The target is ferrous iron transport protein A from the Terrabacteria group, a small protein involved in bacterial iron uptake. Its binding site is a patch of strands and adjoining loops, where hydrophobic side chains lie among polar and charged ones.

Target sequence: MENHTLSETKPGQRYIVKEIKDEARLVNRLSSMGLLCGSTIDVCQNNRKQPVLIFTRDTLIAIGREESKKIMVGGFENE

The binder is an antibody Fv with a heavy chain (HC) and a light chain (LC), each numbered sequentially. Binder residues carry a chain label, and unlabeled residues belong to the target.

Starting design: VH: DVQLQESGPGLVKPSQSLSLTCSVTGYSITRRGIWSWIRQFPGNKLEWMGYISYSGGTIFNPSLKSRFSITRDTSKNQFFLKLNSVTTEDTATYYCTRLDFATGALQFWGQGTSVTVSS VL: DIQLTQTTSSLSASLGDRVTISCRASQDVSGILNWYQQKPDGTVKLLIYYASNLHSGVPSRFTASGSGRDYSLAISNLEQEDIATYFCQQIFSKPWTFGGGTKLEIK

The two are predicted to dock like this:
């Protein structure tokens, strides 16, 4: 299964966070908002050069475009 | 098609509680989306009051603090607001809405129900 | 809280005109801003989501743009059915907030 960056996702689709690349500050900040490897996310808005709006753990979070390129996600299995 | 309909009393006395129901047809409230209450004051100002998500989690506008809650009954496909200790300043038209994840916007609105708080 | 200011509360225009409605945020909302139309009977419709995306079924004479703190909605070739109040809304941060509205009347 091919991984995508969060920046490459489509609105209306659900993903699972696979990896957060390699910045301790970013990992800590996202973790404090409940966004970790294994988290399920719903992508709500994603336009080029703008933040990605996601829904996770009952809240909407805006993730900056540059940060979204560092978050790897995969498709959610049918179940 | 998704349809939302508000219902409840049109008149409430000060210091009492306001309770309203949003009845949803054409889509389960447990399926993806965010279900909100919005009110519109005389003079047209809109205020987001809070939401309940498809998974049941709630977020409220801090301006309403402990006075406000949202609950749901998934078997009836309804969600509710309760606003305690009302004053005349809570007089408004109340709307229930659904945020759709494909747009990230309040795509579906009820017709609105008018509530007057008066002695 | 992010305040949205629609400096023009009321507009009067003629059929066929083009009008522009402004919305300025008190801080950067990064394009996470929507536009709604409220008809005189109180019904509300989504027009534009995420600053510039036209919602399905909305006439192409509605357009919108903006970034950062400054956003606008334009309506070309005004028709009688465009008599309404127009609201911007941000969902960039909670609490979600609306602009004060711009009422459009046709002379």
């Amino acid at each position: 299964m091919e991984n995508h960056t969060l920046s490459e996702t489509k609105p209306g689709q659900r993903y699972i966070v696979k990896e957060i690349k390699d910045e301790a500050r970013l990992v800590n900040r996202l973790s404090s908002m409940g966004l970790l490897c294994g988290s399920t996310i719903d992508v709500c808005q994603n336009n080029r050069k703008q933040p990605v709006l996601i829904f996770t753990r009952d809240t909407l979070i805006a993730i900056g475009r540059e940060e979204s390129k560092k978050i790897m996600v995969g498709g959610f299995e049918n179940e | 098609d998704v349809q939302l309909q508000e219902s409840g009393p049109g008149l409430v006395k000060p210091s009492q509680s306001l309770s309203l129901t949003c009845s949803v047809t054409g889509y389960s409230i447990t399926r993806r989306g965010i279900w909100s209450w919005i009110r519109q004051f005389p003079g047209n100002k809109l205020e987001w009051m809070g939401y309940i998500s498809y998974s049941g989690g709630t977020i409220f506008n801090p301006s309403l603090k402990s006075r406000f809650s949202i609950t749901r009954d998934t078997s009836k496909n309804q969600f509710f607001l309760k606003l305690n200790s009302v004053t005349t300043e809570d007089t408004a038209t109340y709307y229930c809405t659904r945020l759709d994840f494909a747009t990230g916007a309040l795509q579906f609105w009820g017709q609105g129900t008018s509530v007057t708080v008066s002695s | 809280d992010i305040q949205l200011t629609q400096t023009t509360s009321s507009l009067s225009a003629s059929l066929g005109d083009r009008v522009t409605i402004s919305c300025r945020a008190s801080q950067d909302v990064s394009g996470i801003l929507n536009w709604y139309q409220q008809k005189p009977d109180g019904t509300v419709k989504l027009l534009i989501y995420y600053a510039s995306n036209l919602h399905s079924g909305v006439p192409s004479r509605f357009t919108a743009s903006g970034s950062g703190r400054d956003y606008s909605l334009a309506i070309s070739n005004l028709e009688q059915e465009d008599i309404a109040t127009y609201f911007c809304q941000q969902i960039f941060s909670k609490p979600w907030t609306f602009g004060g509205g711009t009422k459009l009347e046709i002379k």

All structures and effects on binding here are computed estimates, untested by experiment.

Step 1 combines HC p.Phe101Tyr and HC p.Ala102Ser in CDR-H3 with LC p.Ile32Pro in CDR-L1. The phenylalanine rests against Asp42, Cys44 and Phe55, the alanine grazes Pro11, Gly12 and Cys44, and the isoleucine meets Leu53. The takeaway is that predicted binding deteriorates, so the starting design stays. No reliable bound arrangement emerges. Proline may distort its loop, or the added hydroxyls may be costly to bury, but the effects cannot be separated.

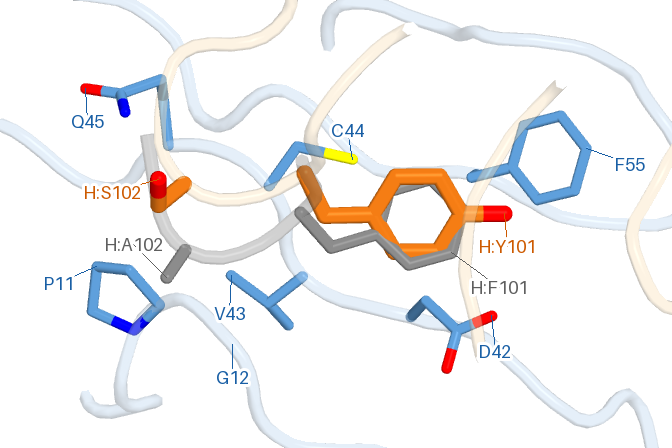
HC p.Phe101Tyr and HC p.Ala102Ser near Asp42, Cys44 and Phe55, with old side chains gray, new ones orange and target residues blue. In every panel, a dashed line is a polar contact in that particular model; a bond that most other predictions lack is treated as absent in the text.

Step 2 makes one change, HC p.Phe101Trp, to the same ring that lies against Asp42, Cys44 and Phe55. The bottom line is improved predicted binding, and the change is kept. The binder shifts, setting the tryptophan against Cys44, Leu53 and Leu60. HC Tyr51 gains a hydrogen bond to the Leu60 backbone, HC Leu99 reaches Leu60, and LC Ile32 reaches Pro51. Meanwhile HC Arg32 loses its salt bridge to Asp42 and its hydrogen bond to Gly12, but escapes the like charge of Arg14. The larger ring probably allows a better fit to the hydrophobic patch.

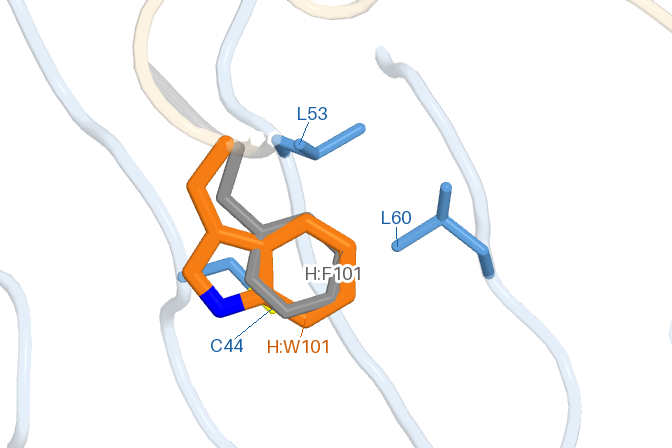
HC p.Phe101Trp beside Cys44, Leu53 and Leu60, with the old binder laid onto the new pose.

Step 3 tries HC p.Arg32Lys in CDR-H1, where the arginine now has no lasting contact with the target. The change seems to enhance modeled affinity and is carried forward. Lysine keeps the positive charge and also finds no steady partner, so the contacts do not explain the gain.

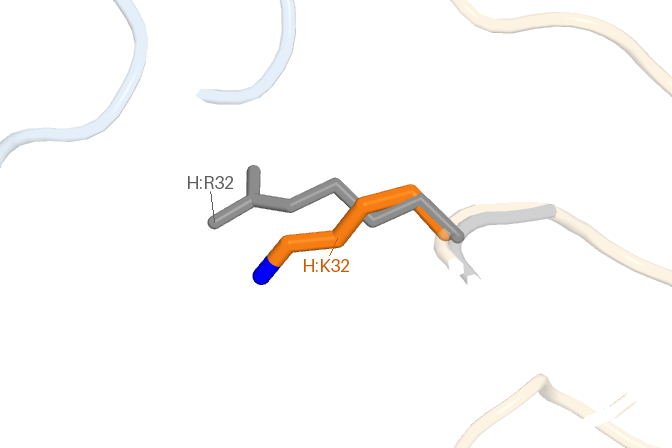
HC p.Arg32Lys, with no target residue close enough to be drawn.

Step 4 brings together HC p.Gly57Tyr in CDR-H2, LC p.Ser30Lys in CDR-L1 and LC p.Tyr50Phe in CDR-L2. The glycine brushes Asp58, the serine brushes Glu67, and LC Tyr50 lies against Gln50 and Pro51. This set is predicted to underperform the best design so far and is dropped. Yet HC Tyr57 now leans on Asp58, LC Lys30 meets Glu67, LC Phe50 keeps both partners, and HC Trp101 adds Phe55. The added contacts do not explain the loss, and they show why contact alone is a poor guide.

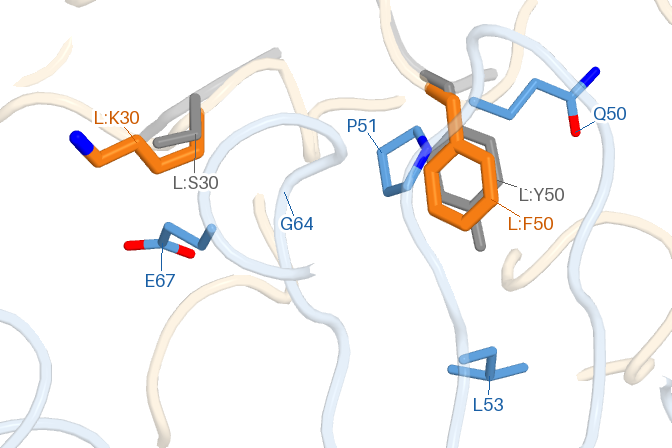
LC p.Tyr50Phe and LC p.Ser30Lys with Gln50, Pro51 and Glu67.

Step 5 tests HC p.Gly57Ser alone, at the glycine that lightly touches Asp58. Predicted affinity is greatly diminished versus the best design so far, and glycine stays. The variant cannot be placed on the target with confidence. Glycine can adopt backbone angles that other residues find costly, so this loop may depend on that freedom.

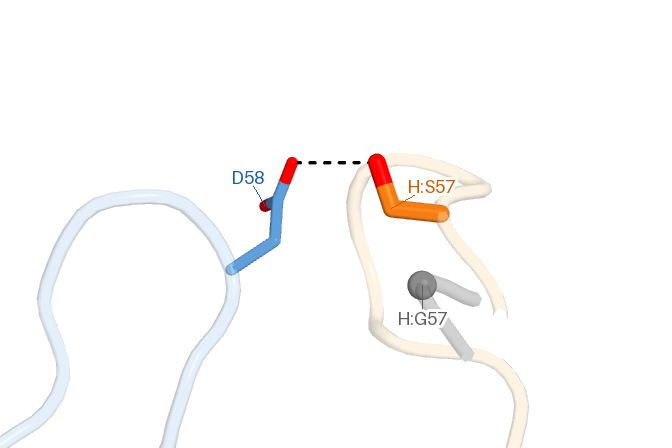
HC p.Gly57Ser next to Asp58.

Step 6 joins HC p.Gly57Ala and HC p.Ile59Val in CDR-H2 with LC p.Lys94Arg in CDR-L3. The glycine skims Asp58, the isoleucine skims Asp58 and Thr59, and the lysine hydrogen-bonds to the Leu60 backbone. If these changes are introduced, binding is expected to weaken sharply, so none is kept. Alanine sits against Asp58, valine only grazes it, and arginine trades the backbone bond for a faint touch on Thr59. HC Ile34 also loses Leu60, HC Tyr54 loses Phe55, and HC Ser55 loses its hydrogen bond to Asp58. This would fit a disturbed CDR-H2, though no single change can be blamed.

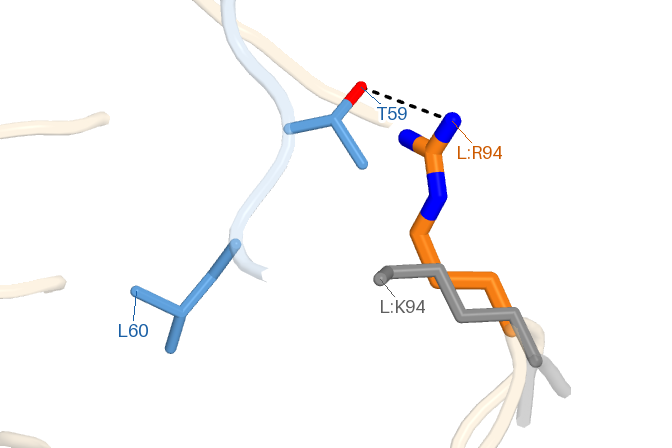
LC p.Lys94Arg beside Thr59 and Leu60.

Step 7 introduces LC p.Ile32Asn, where isoleucine nestles against Pro51, Ala62 and Ile63. The takeaway here is that computed binding deteriorates badly, and isoleucine remains. The modeled complex is too uncertain to give new contacts. A likely reason is that these nonpolar side chains offer an amide nothing to replace its hydrogen bonds with water.

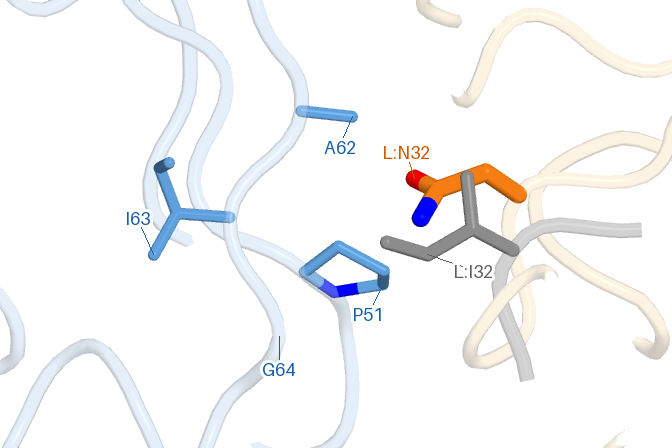
LC p.Ile32Asn among Pro51, Ala62, Ile63 and Gly64.

Step 8 combines HC p.Ile34Val in CDR-H1 with LC p.Val29Ile and LC p.Ser30Leu in CDR-L1. HC Ile34 contacts Leu60, LC Val29 has no steady target partner, and LC Ser30 just reaches Glu67. The bottom line on this trio is better predicted binding, and all three are adopted. HC Val34 keeps Leu60, LC Ile29 still makes no lasting contact, and LC Leu30 settles against Glu67. Leucine may cover the nonpolar stem of the glutamate, although the credit belongs to the set.

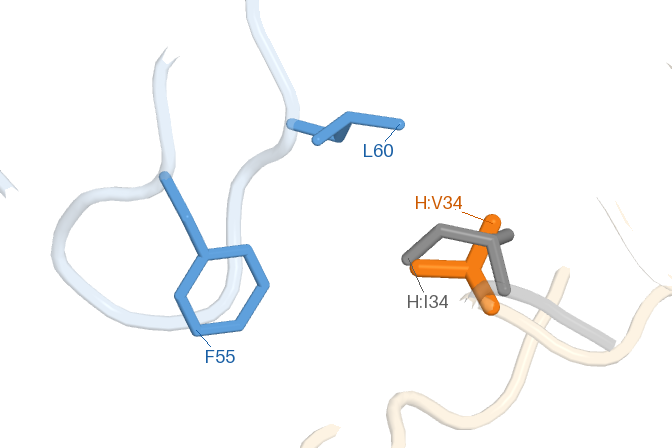
HC p.Ile34Val with Phe55 and Leu60.

Step 9 applies HC p.Tyr51Phe in CDR-H2, LC p.Leu30Asn in CDR-L1 and LC p.Asn53Arg in CDR-L2. The tyrosine rests on Leu60 and hydrogen-bonds to the backbones of Asp58 and Leu60. The leucine meets Glu67, and LC Asn53 hydrogen-bonds to Gln50. In the prediction, this set falls far behind the best design so far and is discarded. No dependable pose results. Phenylalanine lacks the hydroxyl that made the backbone bonds, which is one plausible cost among several.

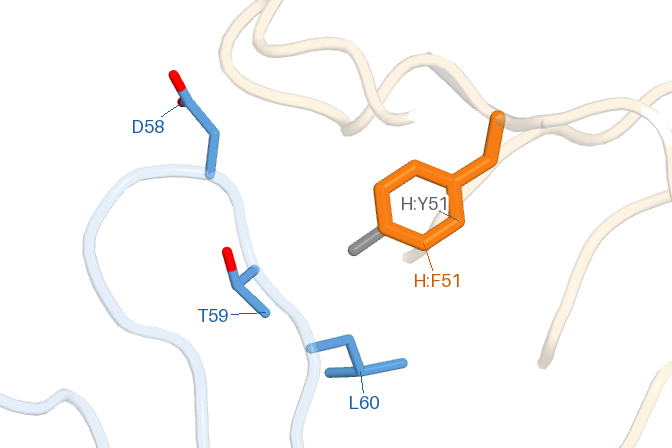
HC p.Tyr51Phe near Asp58, Thr59 and Leu60, with the variant laid onto the earlier pose.

Step 10 makes HC p.Tyr54Phe in CDR-H2, where the tyrosine ring lies against Phe55. Predicted affinity is roughly retained, and the best design so far keeps its tyrosine. Phenylalanine makes the same contact, which suggests that the hydroxyl adds little in this pose.

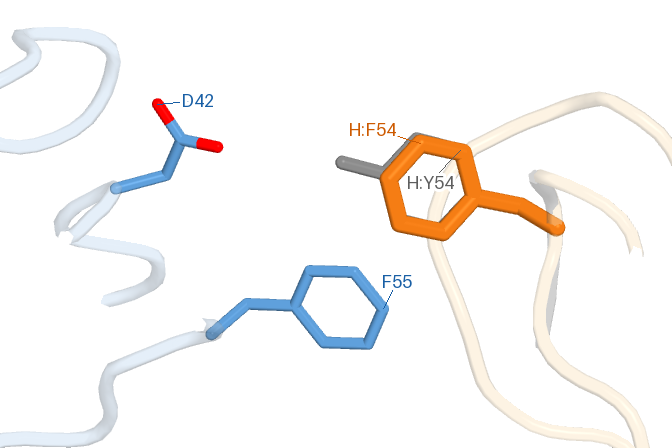
HC p.Tyr54Phe beside Asp42 and Phe55.

Step 11 tries LC p.Leu30Tyr at the leucine resting on Glu67. If this change goes in, binding is expected to weaken, so leucine stays. Tyrosine also lies against Glu67, leaving no lost contact to explain the result. Its long, rigid ring may simply fit this spot less well than a branched aliphatic chain.

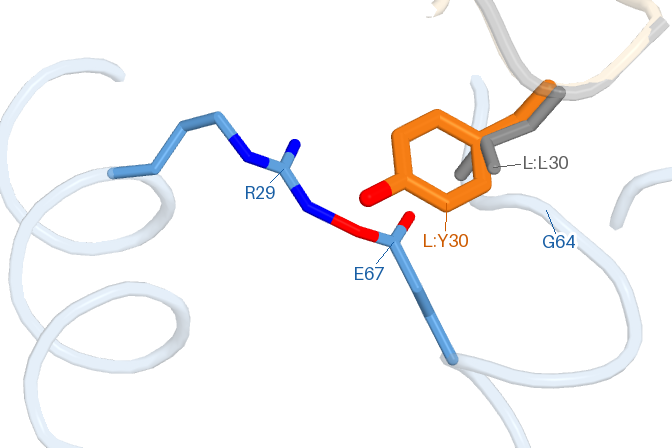
LC p.Leu30Tyr with Arg29, Gly64 and Glu67.

Step 12 groups HC p.Ser53Met and HC p.Gly57Leu in CDR-H2 with LC p.Tyr50Gln. The serine sits against Phe55, the glycine grazes Asp58, and the tyrosine covers Gln50 and Pro51. The takeaway for this group is a steep decline in predicted binding, and it is set aside. Its placement on the target is uncertain. Two larger side chains may disrupt CDR-H2 while the light chain gives up a flat packing surface.

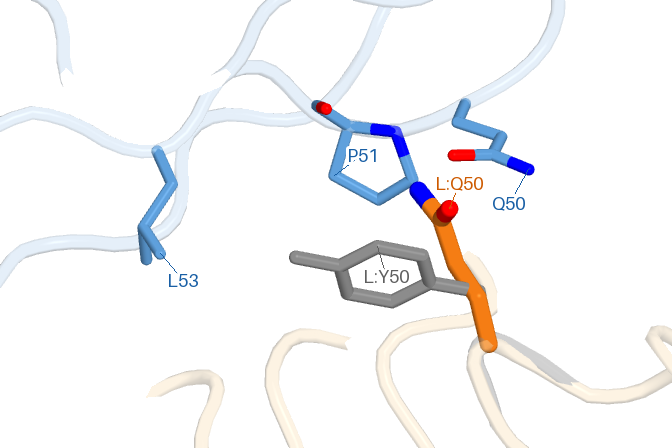
LC p.Tyr50Gln near Gln50, Pro51 and Leu53, with the variant laid onto the earlier pose.

Step 13 combines HC p.Tyr54Trp, HC p.Gly57Asn and LC p.Lys94Thr. The tyrosine contacts Phe55, the glycine brushes Asp58, and the lysine bonds to the Leu60 backbone. The bottom line is much poorer modeled binding, and nothing is carried forward. There is no trustworthy pose to inspect. Threonine is probably too short to stand in for lysine, and replacing HC Gly57 is again a suspect.

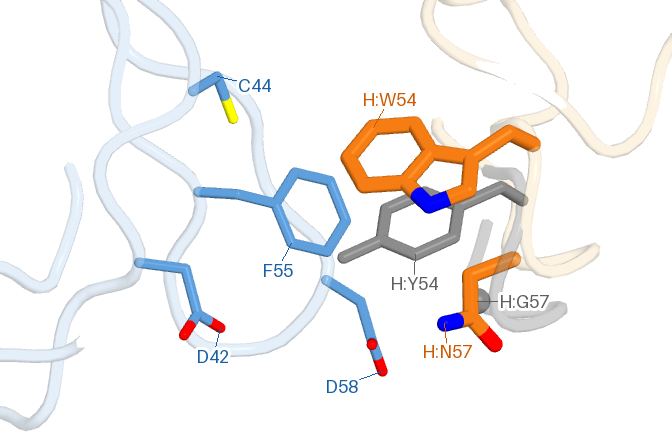
HC p.Tyr54Trp and HC p.Gly57Asn with Asp42, Cys44, Phe55 and Asp58.

Step 14 introduces HC p.Trp101Asp, where the indole spans Cys44, Leu53 and Leu60. The change seems to diminish predicted affinity severely, so tryptophan is retained. Aspartate makes only glancing contact with Cys44, Gln45 and Leu53, and new packing between LC Asn53 and Gln50 does not compensate. A short, charged side chain probably leaves the hydrophobic patch poorly covered and pays a price for shedding water.

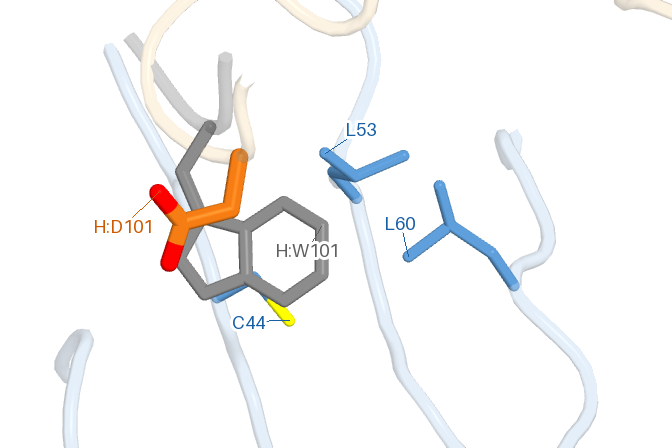
HC p.Trp101Asp facing Cys44, Leu53 and Leu60.

Step 15 shrinks a side chain in each light-chain CDR with LC p.Ile32Val, LC p.Tyr50Gly and LC p.Phe92Ser. The isoleucine touches Pro51 and Ala62, and the tyrosine touches Gln50 and Pro51. The phenylalanine leans on Arg29 and hydrogen-bonds to it through its own backbone. The set is computed to underperform the best design so far and is not kept.

Valine holds both contacts, but glycine only skims Lys49 and Pro51, and serine leaves Arg29 to graze Met33 and Ala62. HC Ala102 and LC Tyr49 pick up contacts with Gln50, while LC Asn53 moves its hydrogen bond from Gln50 to the Lys49 backbone. These adjustments apparently cannot replace two aromatic surfaces.

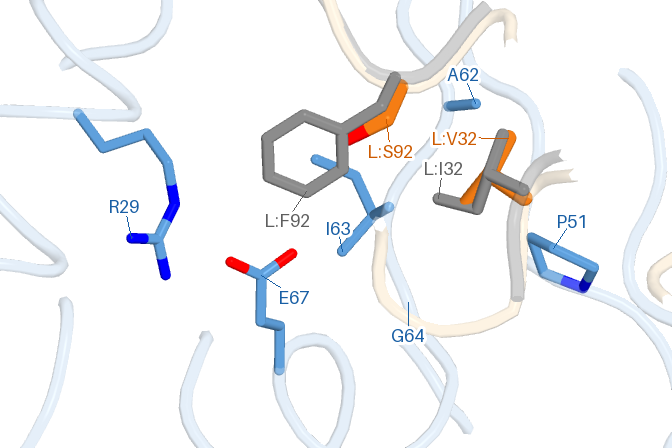
LC p.Ile32Val and LC p.Phe92Ser near Arg29, Pro51 and Ala62.

Step 16 combines HC p.Ser53Thr, the framework change LC p.Tyr49Val, and LC p.Tyr50Phe. The serine contacts Phe55, LC Tyr49 brushes Gln50, and LC Tyr50 lies over Gln50 and Pro51. Predicted affinity is improved over the best design so far, and all three changes are kept.

Threonine holds Phe55 and adds both packing and a hydrogen bond with Asp58. Valine has no steady target contact, and phenylalanine preserves the old ring's partners. Elsewhere, HC Ile59 meets Thr59, and HC Trp101 gains Phe55 and a bond from its backbone to Gln45, while HC Tyr51 loses its bond to the Asp58 backbone. Threonine's methyl and hydroxyl may suit a spot between a ring and an acid, but its contribution is not isolated.

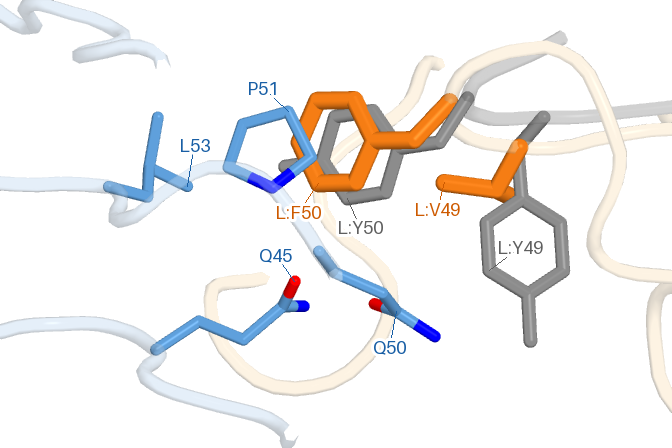
LC p.Tyr50Phe and LC p.Tyr49Val with Gln45, Gln50, Pro51 and Leu53.

Step 17 applies HC p.Tyr54Ile, LC p.Ile32Met and LC p.Phe50Tyr. HC Tyr54 rests on Phe55, LC Ile32 on Pro51 and Ala62, and LC Phe50 on Gln50 and Pro51. If these changes are made, binding is expected to weaken greatly, so they are left out. No convincing complex emerges. Earlier designs accommodate LC Tyr50, so suspicion falls more on the other two changes, which offer hydrophobic side chains of a different shape.

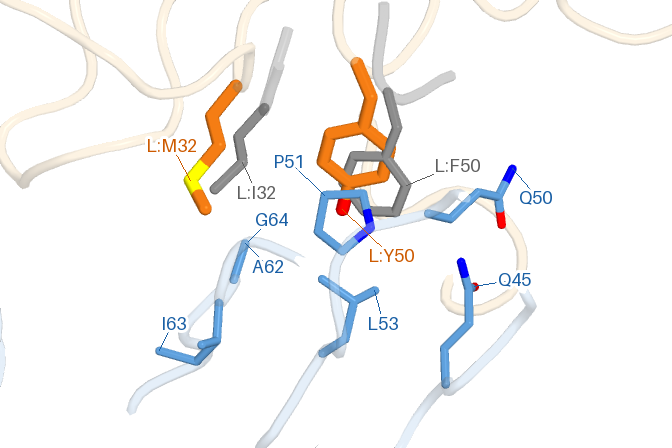
LC p.Ile32Met and LC p.Phe50Tyr near Gln50, Pro51, Leu53 and Ala62.

The best design overall comes from step 16 and is predicted to bind far better than the start, with a confidently modeled interface. Its HC carries p.Arg32Lys, p.Ile34Val, p.Ser53Thr and p.Phe101Trp, and its LC carries p.Val29Ile, p.Ser30Leu, p.Tyr49Val and p.Tyr50Phe.

Final design: VH: DVQLQESGPGLVKPSQSLSLTCSVTGYSITRKGVWSWIRQFPGNKLEWMGYITYSGGTIFNPSLKSRFSITRDTSKNQFFLKLNSVTTEDTATYYCTRLDWATGALQFWGQGTSVTVSS VL: DIQLTQTTSSLSASLGDRVTISCRASQDILGILNWYQQKPDGTVKLLIVFASNLHSGVPSRFTASGSGRDYSLAISNLEQEDIATYFCQQIFSKPWTFGGGTKLEIK

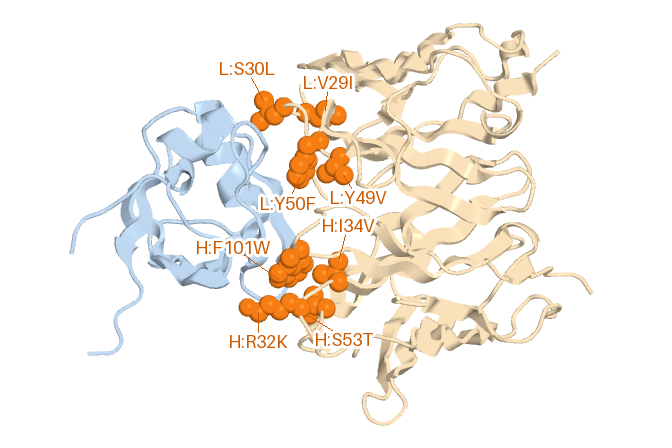
The whole final complex, with the target pale blue, the binder pale orange and side chains that differ from the start as orange spheres.

Against this target, the predictions favor well-shaped hydrophobic cover for the strands. The clearest preferences are tryptophan at HC 101, over Cys44, Phe55 and Leu60, and a branched nonpolar residue such as isoleucine at LC 32, against Pro51 and Ala62. HC Val34, HC Leu99 and LC Trp96 also surround Leu60. Tyrosine or phenylalanine serves at HC 54, and leucine is favored over tyrosine at LC 30. Aromatic rings at LC 50 and LC 92 appear useful, though that evidence comes from combined changes.

Around this core, the favored design has small hydroxyl side chains at HC 53 and HC 55 for Asp58, with glycine nearby at HC 57. Further hydrogen bonds link HC Tyr51 and LC Lys94 to the Leu60 backbone, LC Asn53 to Gln50, and the CDR-H3 backbone to Gln45. The predictions argue against replacing HC Gly57, putting a small polar or acidic residue at HC 101 or LC 32, or assuming that a bigger side chain with more contacts makes a better design.